Researcher: The binder covers a patch of short strands and loops, mixing acidic and nonpolar side chains, on a DUF6916 domain-containing protein from Rhodospirillales.

The target is: MIVHGVDLSKLPLLTVEQFEHAVGRTFLLETVPEPVAVRLDSVRRFPKLSVSLREPFTAFFSSASDVQLLEGLYKATLDGDTTLELYLIPIVAPPGRRCYQAVYN

The starting nanobody is: QVQLQESGGGLVQPGGSLRLSCAASGTTIRFNSLGWYRQAPGKERELVASILRSGTTYYAESVEGRFTISRDNVKNTLYLQMNSLKPEDTAMYYCRDYTSDSWGQGTQVTVSS

This is the structural model for those sequences.
């Protein structure tokens, strides 16, 4: 029985907790000529600074696609349902993989 | 389970028109990104057109201005309107649902004088 009667997997991704619940899921980025799929691999939390409004966190993504995404803002869909915007920054990755981070301060 | 079924292919003369259909089941295409691909004998499969969830479309240079991708959310069907057909458009045409990473079986288009 869900204690609050709310299925968190259906809510928009706005908080670190919501991103953590989406670990292992695939986001489809609206790119041309064709969409690129990225998987949310992990979320890392950082200590809150005294002037911060929230606890900072970073979401880490990977793609099997051989297309290298540029740094930028992407419209994304989670499981064909939830839409959001992701600002993705390419990061160092092993050969044959493409990795990115989204930073939330 | 997502299933995609193409139809509407056939034999047509150069300059003619065809409309391909891709009927979807097991998903609601209103919220999906979709595409049409084609493969001619001895060639690699190539993207022809795509339509994103937002409605943004892309066309390969070789078909721009002649082909139109669209969807009918009521019939849950993806379309490719092909006008001013050329012999080099001859290929097996496939629809793809990027959201589920599903492919149809294909429909043959043959443009021959």

Modeller: All structures and shifts in binding here are computed, with no measurement to confirm them. Numbering runs sequentially along each chain, following no antibody scheme. Substitutions are always in the binder, and the baseline is the best design so far.

Researcher: True or false: phenylalanine in place of both Leu52 and Tyr58, with valine in place of Thr99, binds less tightly than the start.

Modeller: True, as predicted. In CDR2, Leu52 rests on target Glu30 and Pro35, and Tyr58 on target Val32 and Pro33. CDR3's Thr99 only grazes the target. The variant has no reliable pose, so crowding by the ring at 52 is just a guess.

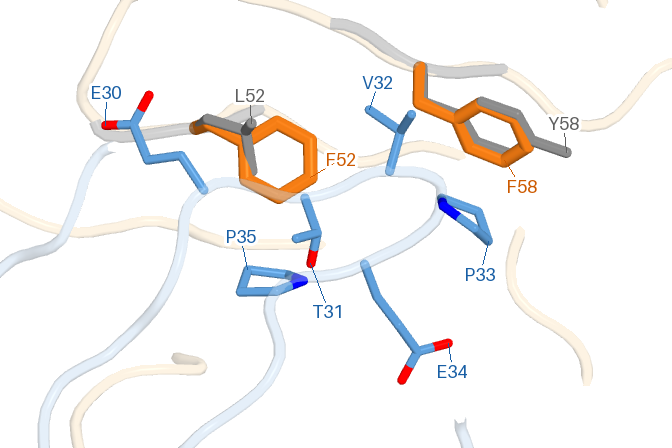
Phenylalanines 52 and 58 overlaid on the earlier pose near target Glu30 to Pro35, with old side chains gray, new ones orange and target residues blue. Here and below, any dashes link polar atoms that lie close in one sampled model; the text counts only contacts that most of the models share.

Researcher: A colleague thinks isoleucine in place of Leu52 and threonine in place of Ser54 bind more poorly. Do you agree?

Modeller: Yes, predicted binding is weaker, and the placement uncertain. Ser54 hydrogen-bonds to target Glu30 through backbone and side chain. Both replacements branch near the backbone, which may fit badly around that glutamate.

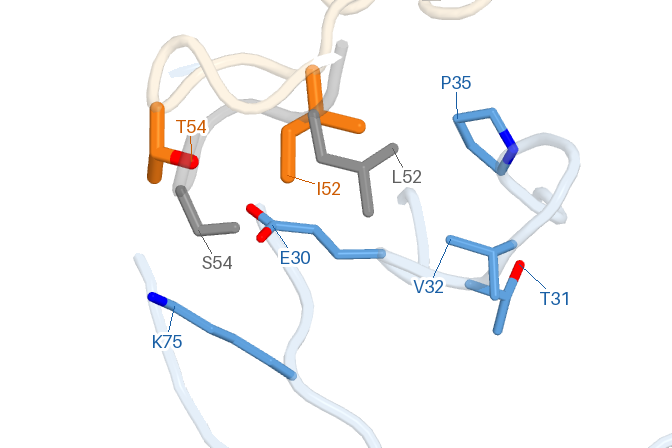
Isoleucine 52 and threonine 54 near target Glu30, Pro35 and Lys75.

Researcher: How would binding shift with glycine in place of both Ser33 and Tyr98?

Modeller: It is expected to weaken, with no dependable pose. CDR1's Ser33 makes little contact, but CDR3's Tyr98 lies against target Leu28, Glu34 and Pro35. Removing that ring probably leaves a gap.

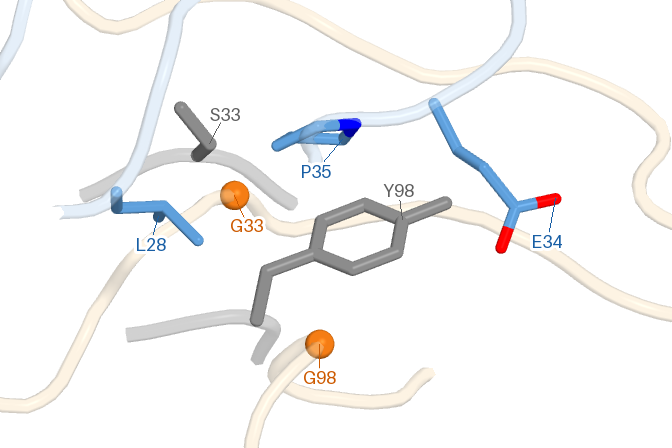
Glycines 33 and 98 overlaid on the earlier pose near target Leu28, Glu34 and Pro35.

Researcher: True or false: glutamine in place of Ser33 and aspartate in place of Arg53 would cost binding.

Modeller: True, modelled binding drops, and the pose is unresolved. CDR2's Arg53 leans on target Thr77 and Thr83. Aspartate lacks that reach and may be repelled by target Glu30, though glutamine could also contribute.

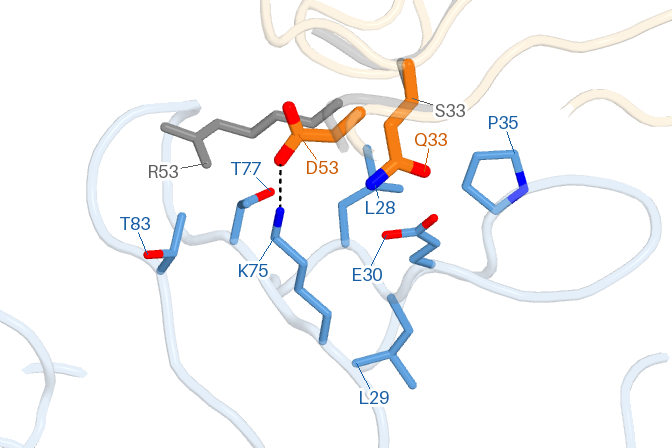
Glutamine 33 and aspartate 53 near target Leu28, Glu30, Thr77 and Thr83.

Researcher: True or false: valine in place of Ile29 and leucine in place of Thr99 bind less tightly.

Modeller: False, predicted binding is tighter, and both enter the baseline. Thr99 only brushed target Leu28 and Gly80, whereas leucine settles against Leu28, a plausible hydrophobic gain. Position 29, in CDR1, has no consistent contact either way. Binder Arg30 also gains a salt bridge to target Asp81, and framework Leu47 reaches target Glu34.

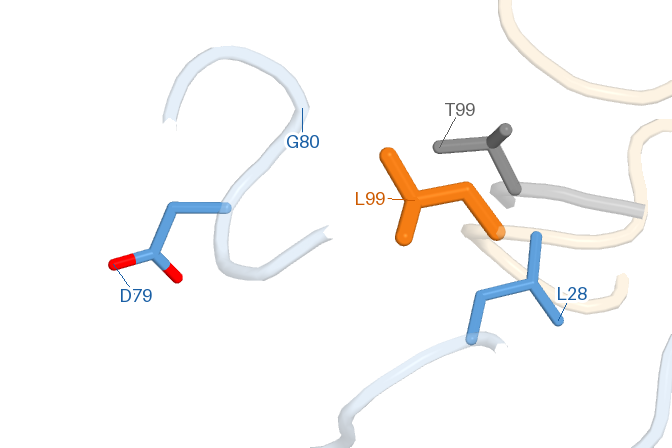
Leucine in place of Thr99 near target Leu28, Asp79 and Gly80.

Researcher: Is my colleague right to expect poorer binding from phenylalanine in place of Leu52, glutamate in place of Arg53 and arginine in place of Leu99?

Modeller: Yes, far poorer in the prediction, with no trustworthy pose. Both leucines give up their nonpolar fit, one to bulk and one to charge. Arg53 now skims target Glu30 and Asp81, among others, which may repel a glutamate.

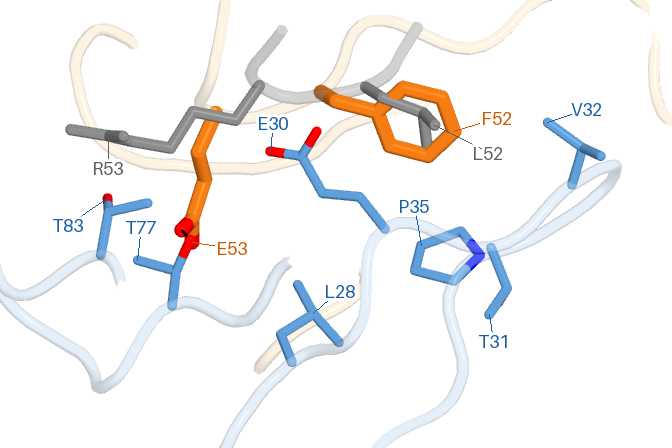
Phenylalanine 52 and glutamate 53 near target Glu30, Pro35 and Thr83.

Researcher: What would glycine in place of both Arg53 and Ser54 do?

Modeller: Computed binding weakens. Gly53 hardly meets target Glu30, while Gly54 keeps only the backbone hydrogen bond to it. Binder Leu99 gains target Asp79, but binder Arg30 loses its salt bridge. The lost polar contacts may outweigh the gain.

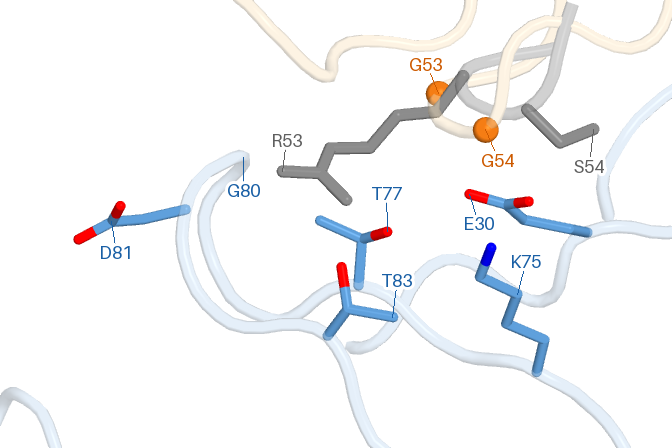
Glycines 53 and 54 near target Glu30, Lys75 and Asp81.

Researcher: True or false: glutamate in place of Arg53 and phenylalanine in place of Tyr98 would sacrifice binding.

Modeller: True, the predicted loss is large, and no clear pose emerges. Position 98 keeps its ring but loses its hydroxyl. An acid at 53 again accompanies a decline, suggesting repulsion by target Glu30 and Asp81.

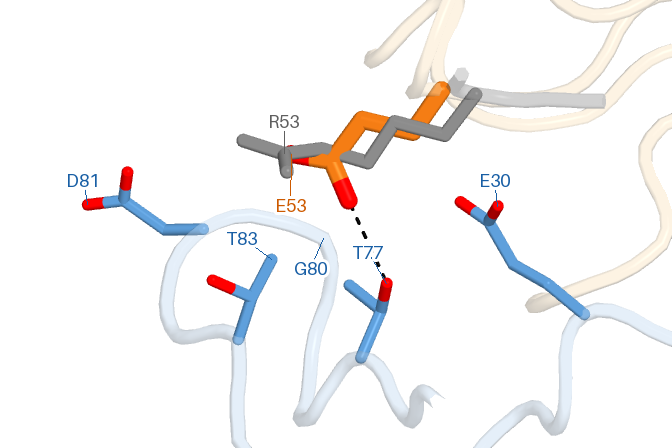
Glutamate in place of Arg53 near target Glu30, Thr77 and Asp81.

Researcher: True or false: leucine in place of both Phe31 and Asn32, with glycine in place of Arg53, loosens binding.

Modeller: False, it is predicted to tighten, and all three join the baseline. In CDR1, position 31 has no stable contact before or after, and 32 trades faint contacts for another, with target Asp81. Gly53 makes a backbone hydrogen bond to target Glu30, and binder Leu99 adds target Thr26 and Asp79. Binder Leu47 and Tyr98 leave target Glu34, and binder Ser50 loses its bond to target Pro33. Glycine may let the loop approach more closely, but given its earlier showing, its neighbours probably matter.

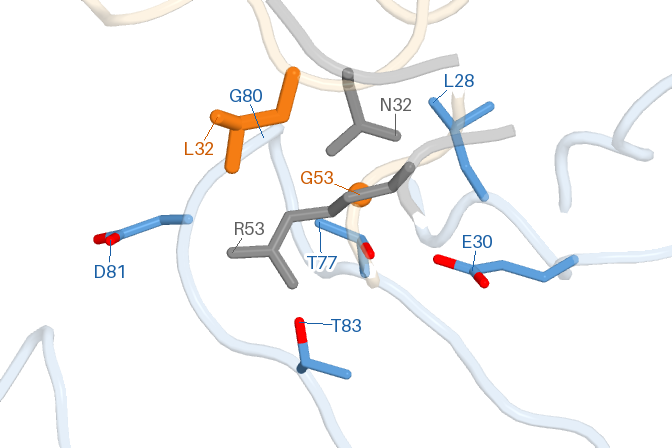
Leucine 32 and glycine 53 near target Glu30, Gly80 and Asp81.

Researcher: My colleague expects weaker binding with serine in place of Gly53, threonine in place of Tyr58 and proline in place of Arg96. Your opinion?

Modeller: The prediction agrees: much weaker, with no settled pose. Proline cannot make CDR3 Arg96's salt bridge to target Glu34, threonine offers target Val32 less surface, and serine may disturb the bond to target Glu30. Their shares cannot be separated.

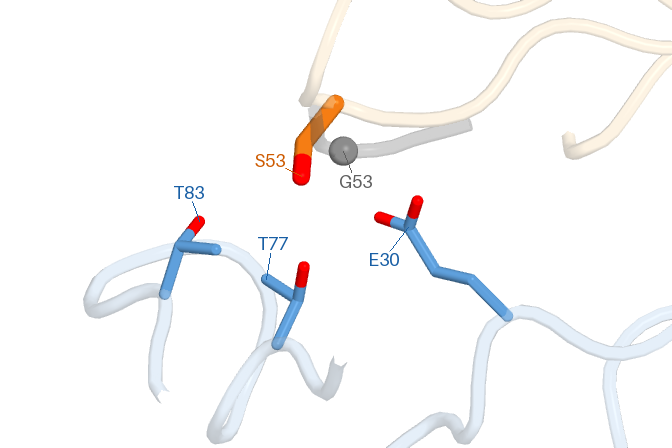
Serine in place of Gly53 overlaid on the earlier pose near target Glu30, Thr77 and Thr83.

Researcher: How would binding respond to arginine in place of Leu32, lysine in place of Ser54 and tryptophan in place of Leu99?

Modeller: It is expected to fall sharply. Positive charge might suit this acidic patch, but all three are larger, and may disrupt Ser54's bonds to target Glu30 or Leu99's fit on target Thr26, Leu28 and Asp79. No pose is firm enough to tell.

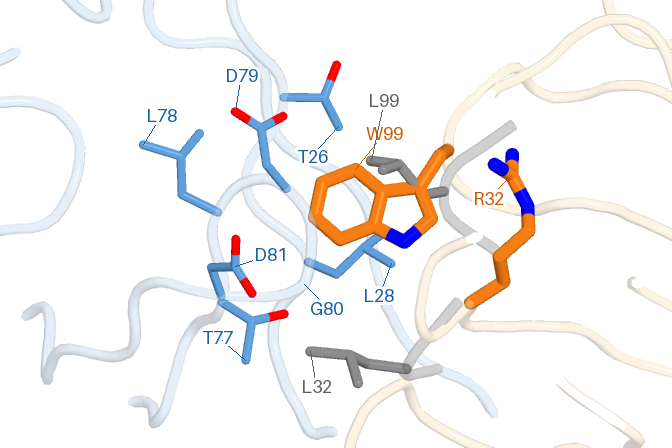
Arginine 32 and tryptophan 99 near target Thr26, Leu28, Asp79 and Asp81.

Researcher: True or false: glycine in place of Ser33, valine in place of Leu52 and histidine in place of Tyr58 would cost binding.

Modeller: True, heavily so in the model. Gly33 still grazes target Leu28, Val52 keeps target Glu30 and Pro35, and position 58 moves from target Val32 to Pro33. Binder Gly53 loses its hydrogen bond and Tyr98 leaves target Leu28, which perhaps outweighs parting binder Arg30 from like-charged target Lys10.

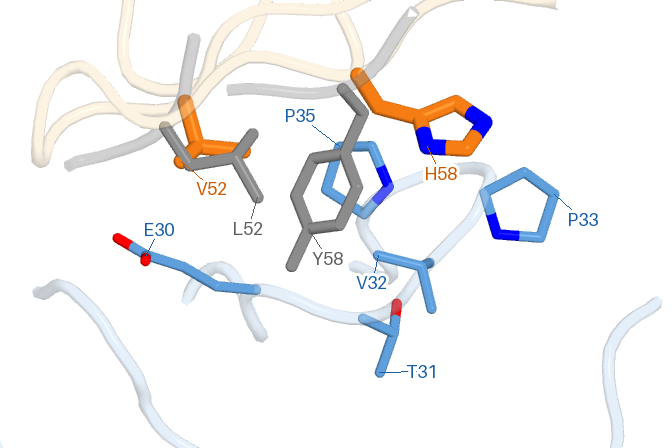
Valine 52 and histidine 58 near target Glu30, Val32, Pro33 and Pro35.

Researcher: True or false: valine in place of both Leu52 and Leu99 binds less tightly.

Modeller: True, according to the prediction, although binder Arg30 again moves away from target Lys10. Val52 retains its partners, but Val99 keeps only target Asp79, apparently too short for Thr26 and Leu28.

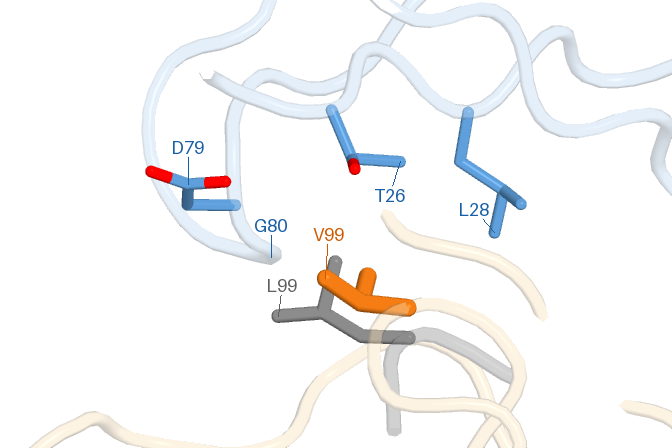
Valine in place of Leu99 near target Thr26, Leu28 and Asp79.

Researcher: Would phenylalanine in place of Leu32, glutamate in place of Tyr58 and alanine in place of Leu99 bind worse, as my colleague suspects?

Modeller: Yes, far worse as computed, and the placement is doubtful. Phenylalanine adds bulk near target Asp81, glutamate puts charge against nonpolar target Val32, and alanine probably forfeits most of Leu99's packing.

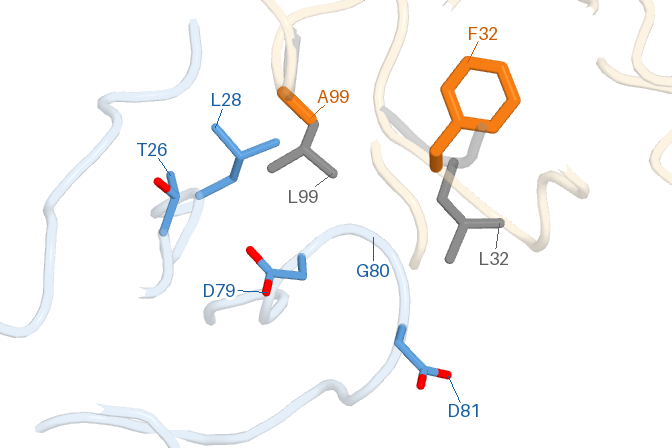
Phenylalanine 32 and alanine 99 overlaid on the earlier pose near target Leu28, Asp79 and Asp81.

Researcher: How would binding shift with asparagine in place of Thr28 and glycine in place of Ser54?

Modeller: It is predicted to strengthen, and both carry forward. Position 28, in CDR1, makes no lasting contact either way. Gly54 gives up serine's side-chain bond, but its backbone bonds to target Glu30 and now Lys75. Binder Thr56 gains packing and a backbone bond with Glu30, while framework Tyr37 loses packing on target Glu34. The glycine pair fared worse earlier, so its value seems to depend on the surrounding sequence.

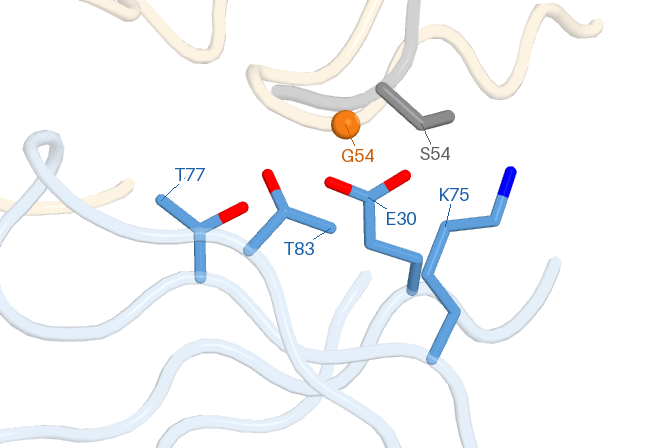
Glycine in place of Ser54 near target Glu30 and Lys75.

Researcher: True or false: tyrosine in place of Gly54 and phenylalanine in place of Tyr98 would forfeit some binding.

Modeller: True, with a steep predicted drop. Phe98 keeps target Leu28 and Pro35. Tyr54 lies on target Thr83 but loses both backbone bonds, and binder Arg30 loses its bond to the backbone of target Asp81. That suggests the ring displaces the loop, though the missing hydroxyl at 98 may also count.

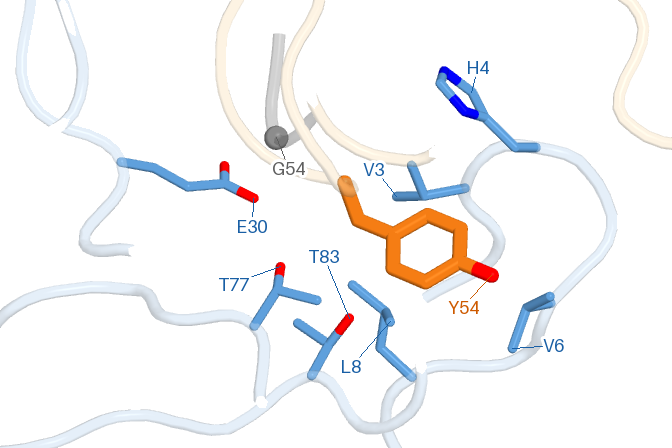
Tyrosine in place of Gly54 near target Glu30, Thr77 and Thr83.

Researcher: Which design is best overall?

Modeller: The baseline from the step that added Asn28 and Gly54, with a confidently modelled interface and far better predicted binding than the start: QVQLQESGGGLVQPGGSLRLSCAASGTNVRLLSLGWYRQAPGKERELVASILGGGTTYYAESVEGRFTISRDNVKNTLYLQMNSLKPEDTAMYYCRDYLSDSWGQGTQVTVSS

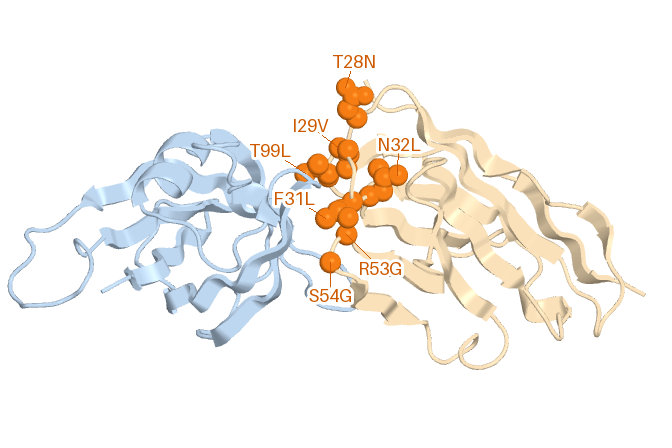
The final complex, target pale blue and binder pale orange, with side chains that differ from the start as orange spheres.

Researcher: What does this target want from a binder?

Modeller: The predictions favor hydrogen bonds around target Glu30, from binder Thr56 and the backbones of glycines 53 and 54. They favor arginines at binder 30 and 96, pairing with target Asp81 and Glu34, and framework Tyr37 also bonding to Glu34. Binder Val29 and Leu31 sit against target Gly80, which the backbones of binder 30 and 31 also bond to.

For packing, they favor binder Leu47, Leu52, Tyr58 and Tyr98 over target Leu28, Val32, Pro33 and Pro35, with Leu99 on target Thr26 and Asp79. They disfavor acids at binder 53, bulk at 54, and replacing Leu52, Leu99 or tyrosines 58 and 98 with the alternatives tried. Since substitutions always came in groups, each preference remains an inference.